Mutational analysis of a nanobody designed against a YraN family protein

The site on this YraN family protein posed a mixed chemical problem. A binder had to cover a helix bearing both nonpolar and polar side chains, satisfy exposed backbone groups in a neighbouring loop and strand, and accommodate several acidic residues. All structures and binding outcomes described here came from computational prediction, and none was measured experimentally.

Target sequence: MQGESVALAFLNLHGYHILAKRYRTPYGEIDIIARYETMIVCVEVKTRSTLNASLHAIQVRQQERIMNAYLHFIQSFPDYANDAVRFDVIVCAPNSKPLHIKNAFEANHD

Starting nanobody (VHH) sequence: QVQLQESGGGLVQPGGSLRLSCAASGTIFSLRVMGWYRQAPGKERELVASIGVKDITAYAESVEGRFTISRDNVKNTLYLQMNSLKPEDTAMYYCRDRLRNSWGQGTQVTVSS

Computed backbone of the complex, before any changes:
Amino acid sequence: MQGESVALAFLNLHGYHILAKRYRTPYGEIDIIARYETMIVCVEVKTRSTLNASLHAIQVRQQERIMNAYLHFIQSFPDYANDAVRFDVIVCAPNSKPLHIKNAFEANHD
Amino acid sequence: QVQLQESGGGLVQPGGSLRLSCAASGTIFSLRVMGWYRQAPGKERELVASIGVKDITAYAESVEGRFTISRDNVKNTLYLQMNSLKPEDTAMYYCRDRLRNSWGQGTQVTVSS
Repeated sequence: MQGESVALAFLNLHGYHILAKRYRTPYGEIDIIARYETMIVCVEVKTRSTLNASLHAIQVRQQERIMNAYLHFIQSFPDYANDAVRFDVIVCAPNSKPLHIKNAFEANHD
Repeated sequence: QVQLQESGGGLVQPGGSLRLSCAASGTIFSLRVMGWYRQAPGKERELVASIGVKDITAYAESVEGRFTISRDNVKNTLYLQMNSLKPEDTAMYYCRDRLRNSWGQGTQVTVSS
């Protein structure tokens, strides 16, 4: 099973409503955009052989691309522009429950 | 966390200009994903302009060509230059740090003859 498909199923199970998959823009891309209550959650999916906290870090360049794609999304869909946003990582490994890291970009603030 | 303080609002005649500022303080060292919003009486708050990483900007159609968002990460300050103001631009204007989901308290802009 593809890691993205596992992440989608995991999000649906936990009350997230999927808004977009593989959202691509000239400035960046987001694997999954979901809504949880009134919050927009941008998810990067990582597939690994084992679950390890050090394996879910997102490179600064990729964070920048995700954030700029998010801005494109709310410009294209203004009804979501007032919602708060959270940037998450979901790490998938074979035969393991996905690891959901919320607010994954805060560790990389300046 | 970050604290945001808007300033520069006021009363202006149609066709006039204002420059709004949003000063950031706290433990923040840079402003990465920011926006200006406005809320007119009885209306929902709406996104007016946004600025992302590497100065990628976007504007609502109603203000494009008239408003310019910019930032100074040395001063940790976000700006909105508003030109050719119209009565329909009357609103409370808020800055927002999207990464930290923080709002300022707002600054009033009133455009009337």

Residues were numbered sequentially along each chain, without an antibody scheme, and belong to the binder unless assigned to the target. Each variant was built from and compared with the reference, the best design at that point. Mutations were carried forward only when a variant became the reference.

1. G52P, R96K and N101Q were combined. In CDR2, G52 had grazed target N68 and L71. In CDR3, R96 and N101 had hydrogen-bonded to the backbone of target N82 and V85, respectively, and N101 had also rested on target A84. Predicted affinity decreased sharply, and the complex could not be modelled reliably. Proline may have crowded the helix, or the CDR3 changes may have disturbed the hydrogen bonds.

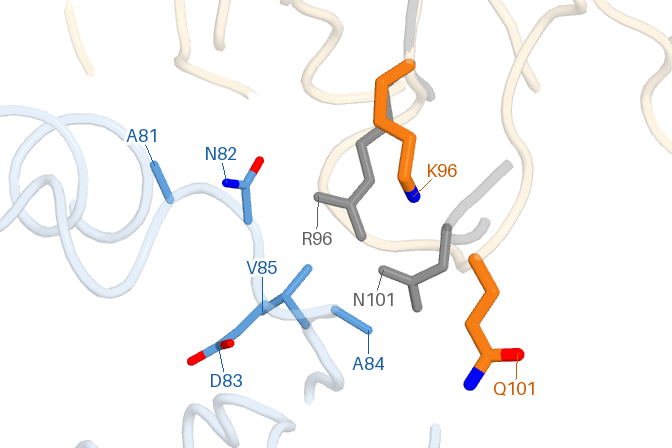
R96K and N101Q are laid onto the reference pose beside target A81 to V85, with old side chains in gray, new ones in orange and target residues in blue. Each close-up shows one of several predicted models, with close polar atoms joined by dashes; only those that persist from model to model count as bonds in the text.

2. S30Y placed an aromatic ring at a CDR1 position that had made no persistent target contact. The mutation was predicted to be neutral. Tyrosine found no steady partner either, so its added surface probably went unused.

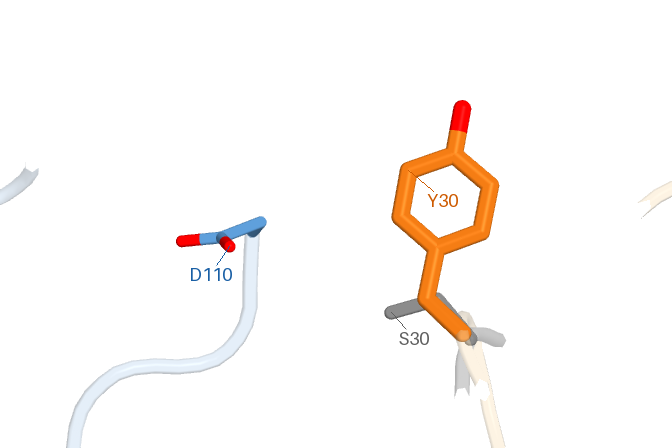
S30Y is shown with target D110.

3. I56K put a charge in CDR2, where isoleucine had lain against target Y27 and N68. The variant was predicted to bind much more weakly. No dependable binding geometry emerged. Lysine is costly to remove from water and probably suited this packing position poorly.

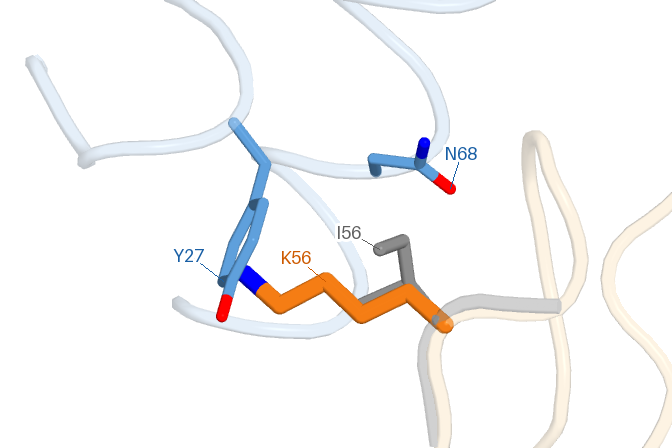
I56K is laid onto the reference pose near target Y27 and N68.

4. F29K replaced a CDR1 phenylalanine that had lacked any lasting target contact. Predicted affinity increased greatly, and the variant became the reference. K29 only brushed target D110, but binder R100 gained a salt bridge to that residue. The added positive charge may have complemented the target's acidic C-terminal end, or removing the ring may have let the loops settle differently.

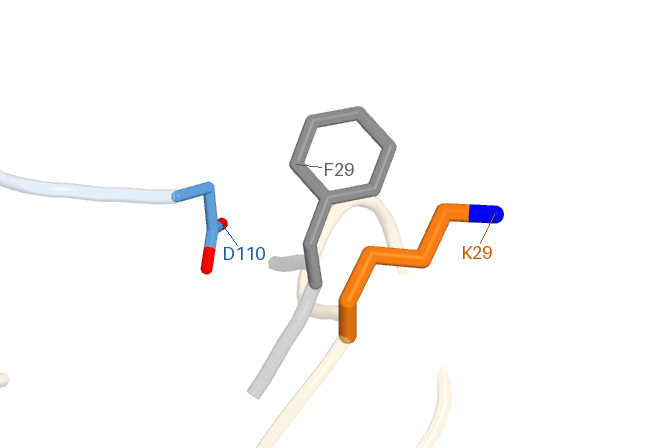
F29K is shown with target D110.

5. I51Y in CDR2 was paired with R100Y in CDR3. I51 had made marginal contact with target L71, and R100 had formed the salt bridge to target D110. The pair was inferior by the score. Y51 remained marginal, while Y100 had no stable partner. Loss of the charge pair was a plausible cause, although neither mutation was tested alone.

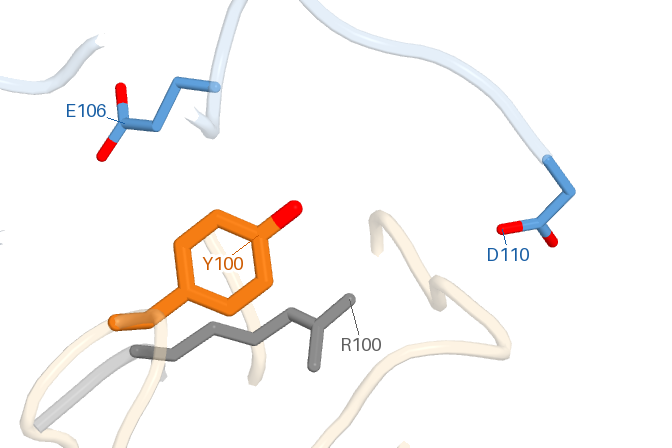
R100Y is shown with target E106 and D110.

6. G52T added a branched side chain in CDR2, where glycine had skimmed target N68 and L71. It was predicted to be strongly deleterious, and the nanobody could not be placed with confidence. The position probably required either the small size of glycine, allowing close approach to the helix, or its unusual backbone freedom.

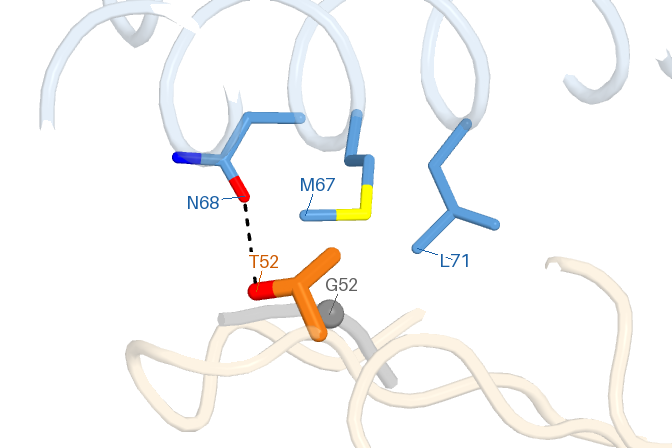
G52T is shown with target M67, N68 and L71.

7. A58V enlarged a CDR2 residue that had rested against target Q75. Predicted affinity was essentially unchanged. Valine kept the same partner and reached no others, suggesting that the extra bulk fitted but added little.

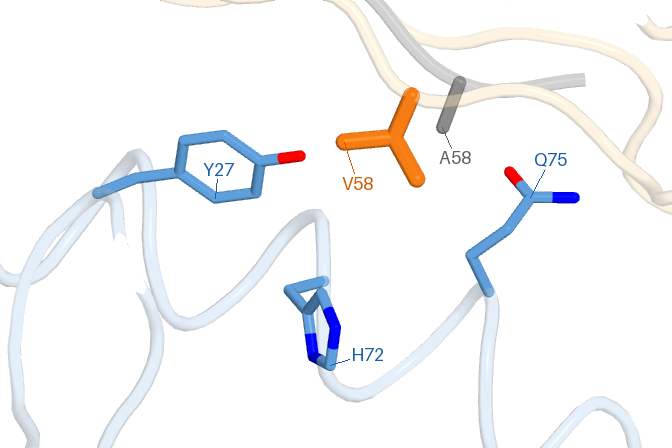
A58V is shown with target Y27, H72 and Q75.

8. V33I, I56F and L99I altered CDR1, CDR2 and CDR3, respectively. V33 had contacted target M67 and L71, I56 target Y27 and N68, and L99 target M67 and F87. The variant was predicted to bind more tightly and became the reference. These contacts persisted, while I33 also reached target Y70 and F87, and F56 extended over target L71 and H72. Elsewhere, K29 met target H109 and R32 hydrogen-bonded to target Q63. Fuller coverage of the nonpolar helix face probably helped, but no single mutation could be credited.

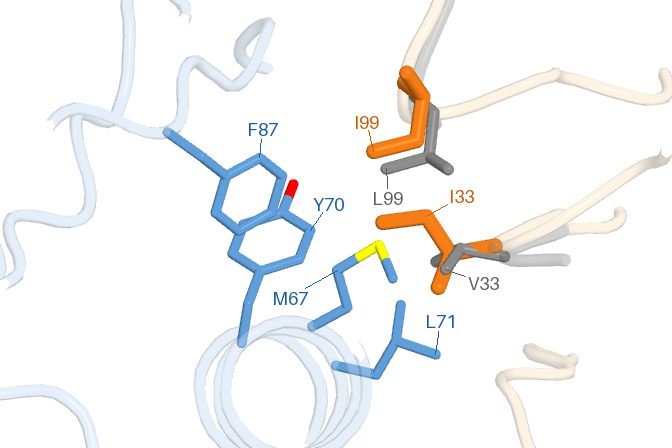
V33I and L99I are shown with target M67, Y70, L71 and F87.

9. T27S in CDR1 accompanied V53I and Y59G in CDR2. T27 had lightly touched target D110, V53 had lain against target E64, and the backbones of V53 and Y59 had hydrogen-bonded to target N68 and Q75, respectively. The variant was equivalent by the score. Both backbone bonds survived, consistent with their not needing a particular side chain. I53 reached target M67, R32 bonded to target H109, and K54 paired with target E64. These gains may have been offset as S27 lost touch with target D110 and Y37 lost its packing against target A81.

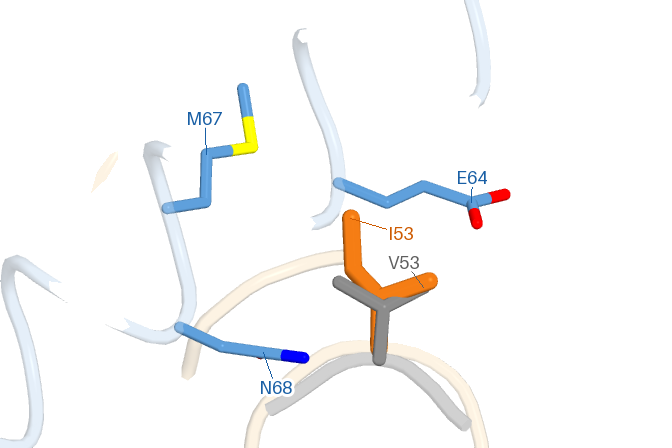
V53I is shown with target E64, M67 and N68.

10. R32L replaced a CDR1 arginine that had hydrogen-bonded to target Q63 and leaned on target M67. Predicted affinity hardly moved. Leucine lay against target M67 and H109, and K54 gained a salt bridge to target E64, perhaps compensating for the missing hydrogen bond.

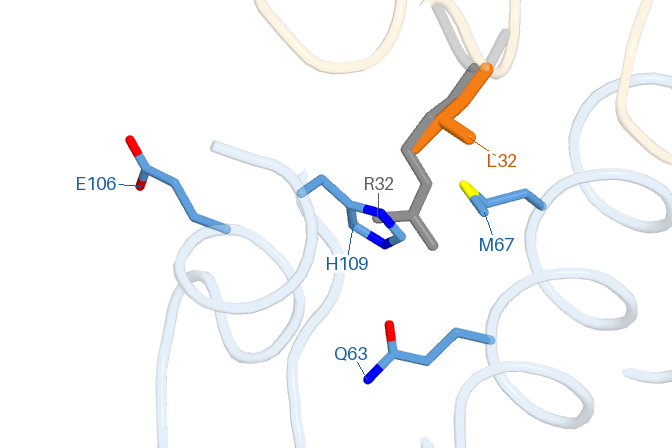
R32L is shown with target Q63, M67, E106 and H109.

11. I28T, R32L and F56Y were introduced together. In CDR1, I28 had grazed target D110 and R32 had engaged target Q63 and M67, while F56 in CDR2 had covered target Y27, N68, L71 and H72. The combination was predicted to be neutral. T28 had no steady partner, L32 retained only target M67, and Y56 kept the ring contacts while hydrogen-bonding to the backbone of target H72. T27 also bonded to target D110, and I99 met target A107. The new hydrogen bonds may merely have repaid the cost of displacing water.

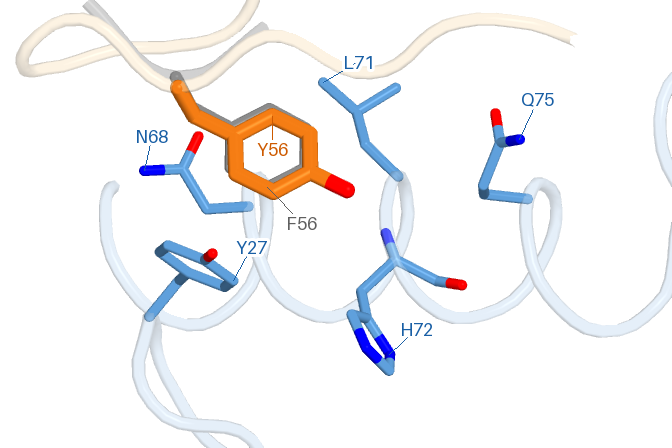
F56Y is shown with target Y27, N68, L71, H72 and Q75.

12. I33L and G52R changed two residues facing the helix. I33 had contacted target M67, Y70, L71 and F87, while G52 had just reached target N68 and L71. The variant was far inferior by the score. R52 pressed against target E64, M67 and N68 and hydrogen-bonded to the last of these. However, L33, Y37, F56 and A58 lost packing against target M67, A81, H72 and Q75, respectively. Arginine may have wedged the surfaces apart, in keeping with G52T, although I33L could have contributed.

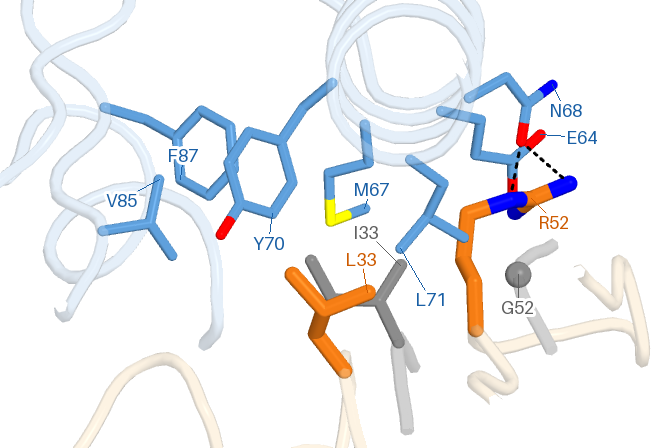
I33L and G52R are shown with target E64, M67, N68, Y70, L71 and F87.

13. S50A in CDR2 was combined with I99R in CDR3. S50 had sat against target L71, and I99 against target M67 and F87. A large decrease in predicted affinity followed. A50 kept its contact, but R99 turned to hydrogen-bond with target H109 and the backbone of target F105, and I33 lost target Y70. The polar contacts probably failed to replace the lost hydrophobic packing, though an effect of S50A was not excluded.

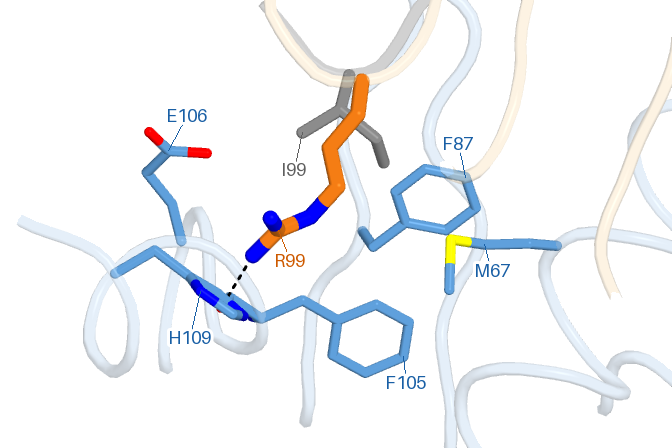
I99R is shown with target M67, F87, F105, E106 and H109.

14. R32N substituted a short amide for the CDR1 arginine that had engaged target Q63 and M67. The variant was predicted to bind about as tightly as the reference. N32 kept only target M67, and K29 no longer lay against target H109, suggesting that the lost contacts mattered little.

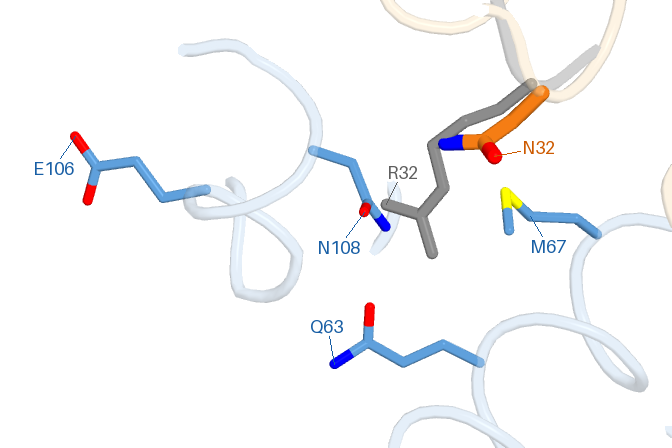
R32N is shown with target Q63, M67, E106 and N108.

15. R96Y replaced a CDR3 arginine that had hydrogen-bonded to the backbone of target A81 and N82. The change was predicted to be neutral. Y96 only skimmed target A84, R98 exchanged target Y70 for target L71, and K29 lost target H109. The contacts did not explain why these losses were tolerated.

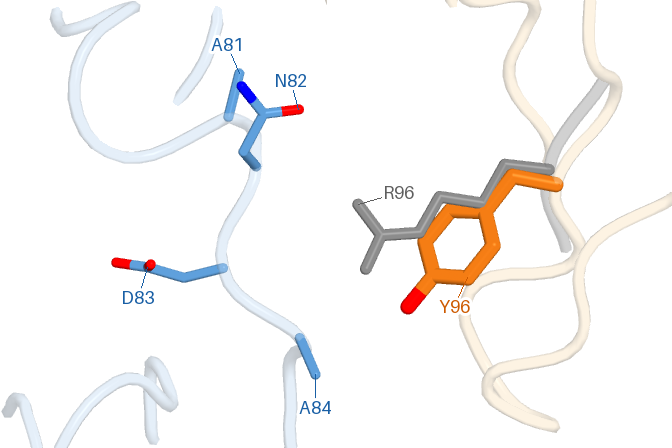
R96Y is shown with target A81, N82, D83 and A84.

16. R32Q introduced glutamine in CDR1, where arginine had contacted target Q63 and M67. Predicted affinity stayed about level. Glutamine touched target M67 and H109 and hydrogen-bonded to the latter. As with leucine and asparagine, the result implied that this position did not need a charge.

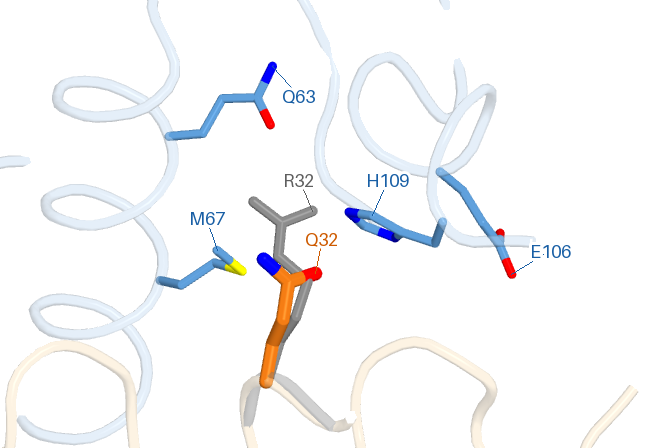
R32Q is shown with target Q63, M67, E106 and H109.

17. I28T in CDR1 was paired with R98P in CDR3. I28 had brushed target D110. R98 had lain against target Y70 and hydrogen-bonded both to it and to the backbone of target A81 and D83. The variant was superior by the score and became the reference. T28 made no lasting contact, whereas P98 nestled against target V85 and formed a main-chain hydrogen bond with it. R96 gained packing against target N82 and a bond to the backbone of target D83, and R100 formed a salt bridge to target E106, although I99 lost target M67. Proline may have stiffened CDR3 in a shape suited to the target strand, but its effect was not separated from that of I28T.

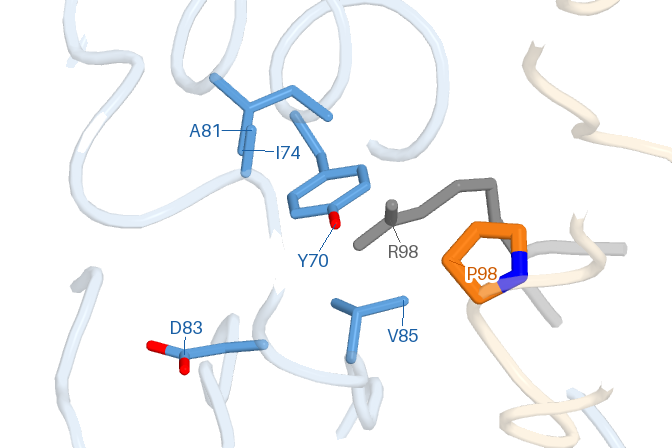
R98P is shown with target Y70, I74, A81, D83 and V85.

18. R32N, G52Y and R100S changed one residue in each CDR. R32 had contacted target Q63, M67 and H109, G52 had grazed target N68 and L71, and R100 had paired with target E106. Together they were predicted to be severely deleterious, and no reliable complex was obtained. Crowding at position 52 would fit the other glycine replacements, while removal of the salt bridge may have added to the cost.

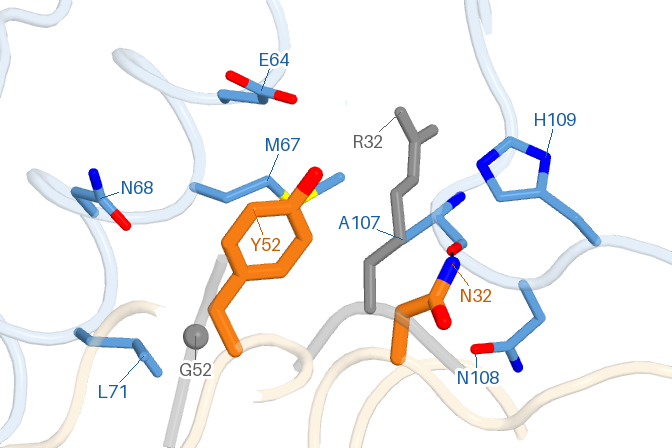
R32N and G52Y are shown with target E64, M67, N68, L71 and H109.

The best design overall was variant 17, which carried I28T, F29K, V33I, I56F, R98P and L99I. It was predicted to bind far more tightly than the starting nanobody, and its interface was modelled with confidence.

Final sequence: QVQLQESGGGLVQPGGSLRLSCAASGTTKSLRIMGWYRQAPGKERELVASIGVKDFTAYAESVEGRFTISRDNVKNTLYLQMNSLKPEDTAMYYCRDPIRNSWGQGTQVTVSS

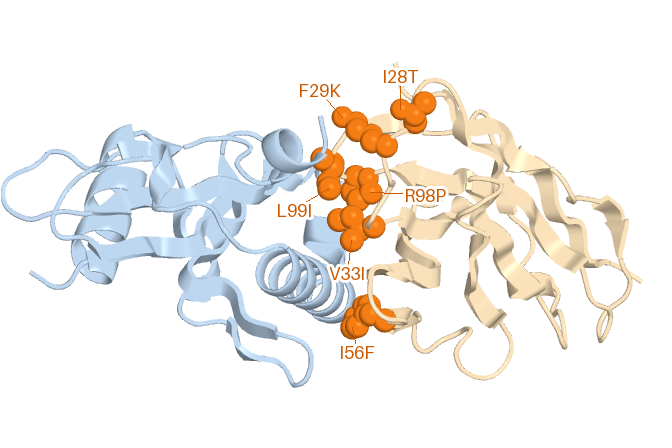
The whole final complex is shown with the target in pale blue, the binder in pale orange and side chains that differ from the start as orange spheres.

For this target, the predictions favored a nonpolar core, with I33 against target M67, Y70, L71 and F87, an aliphatic residue at 99 against target F87, and phenylalanine or tyrosine at 56 over target Y27, N68, L71 and H72. Beside this core, the preferred design hydrogen-bonded to the target loop and strand from A81 to V85 through Y37, R45, R96 and the backbone of P98, although position 96 had earlier tolerated tyrosine. Positive side chains at 29 and 100 were favored near target E106 and D110, while positions 30, 32 and 58 accepted the single substitutions tried. The predictions argued most clearly against replacing G52 or placing lysine at 56 and, from combined mutations only, against introducing arginine at 99 or removing it from 100.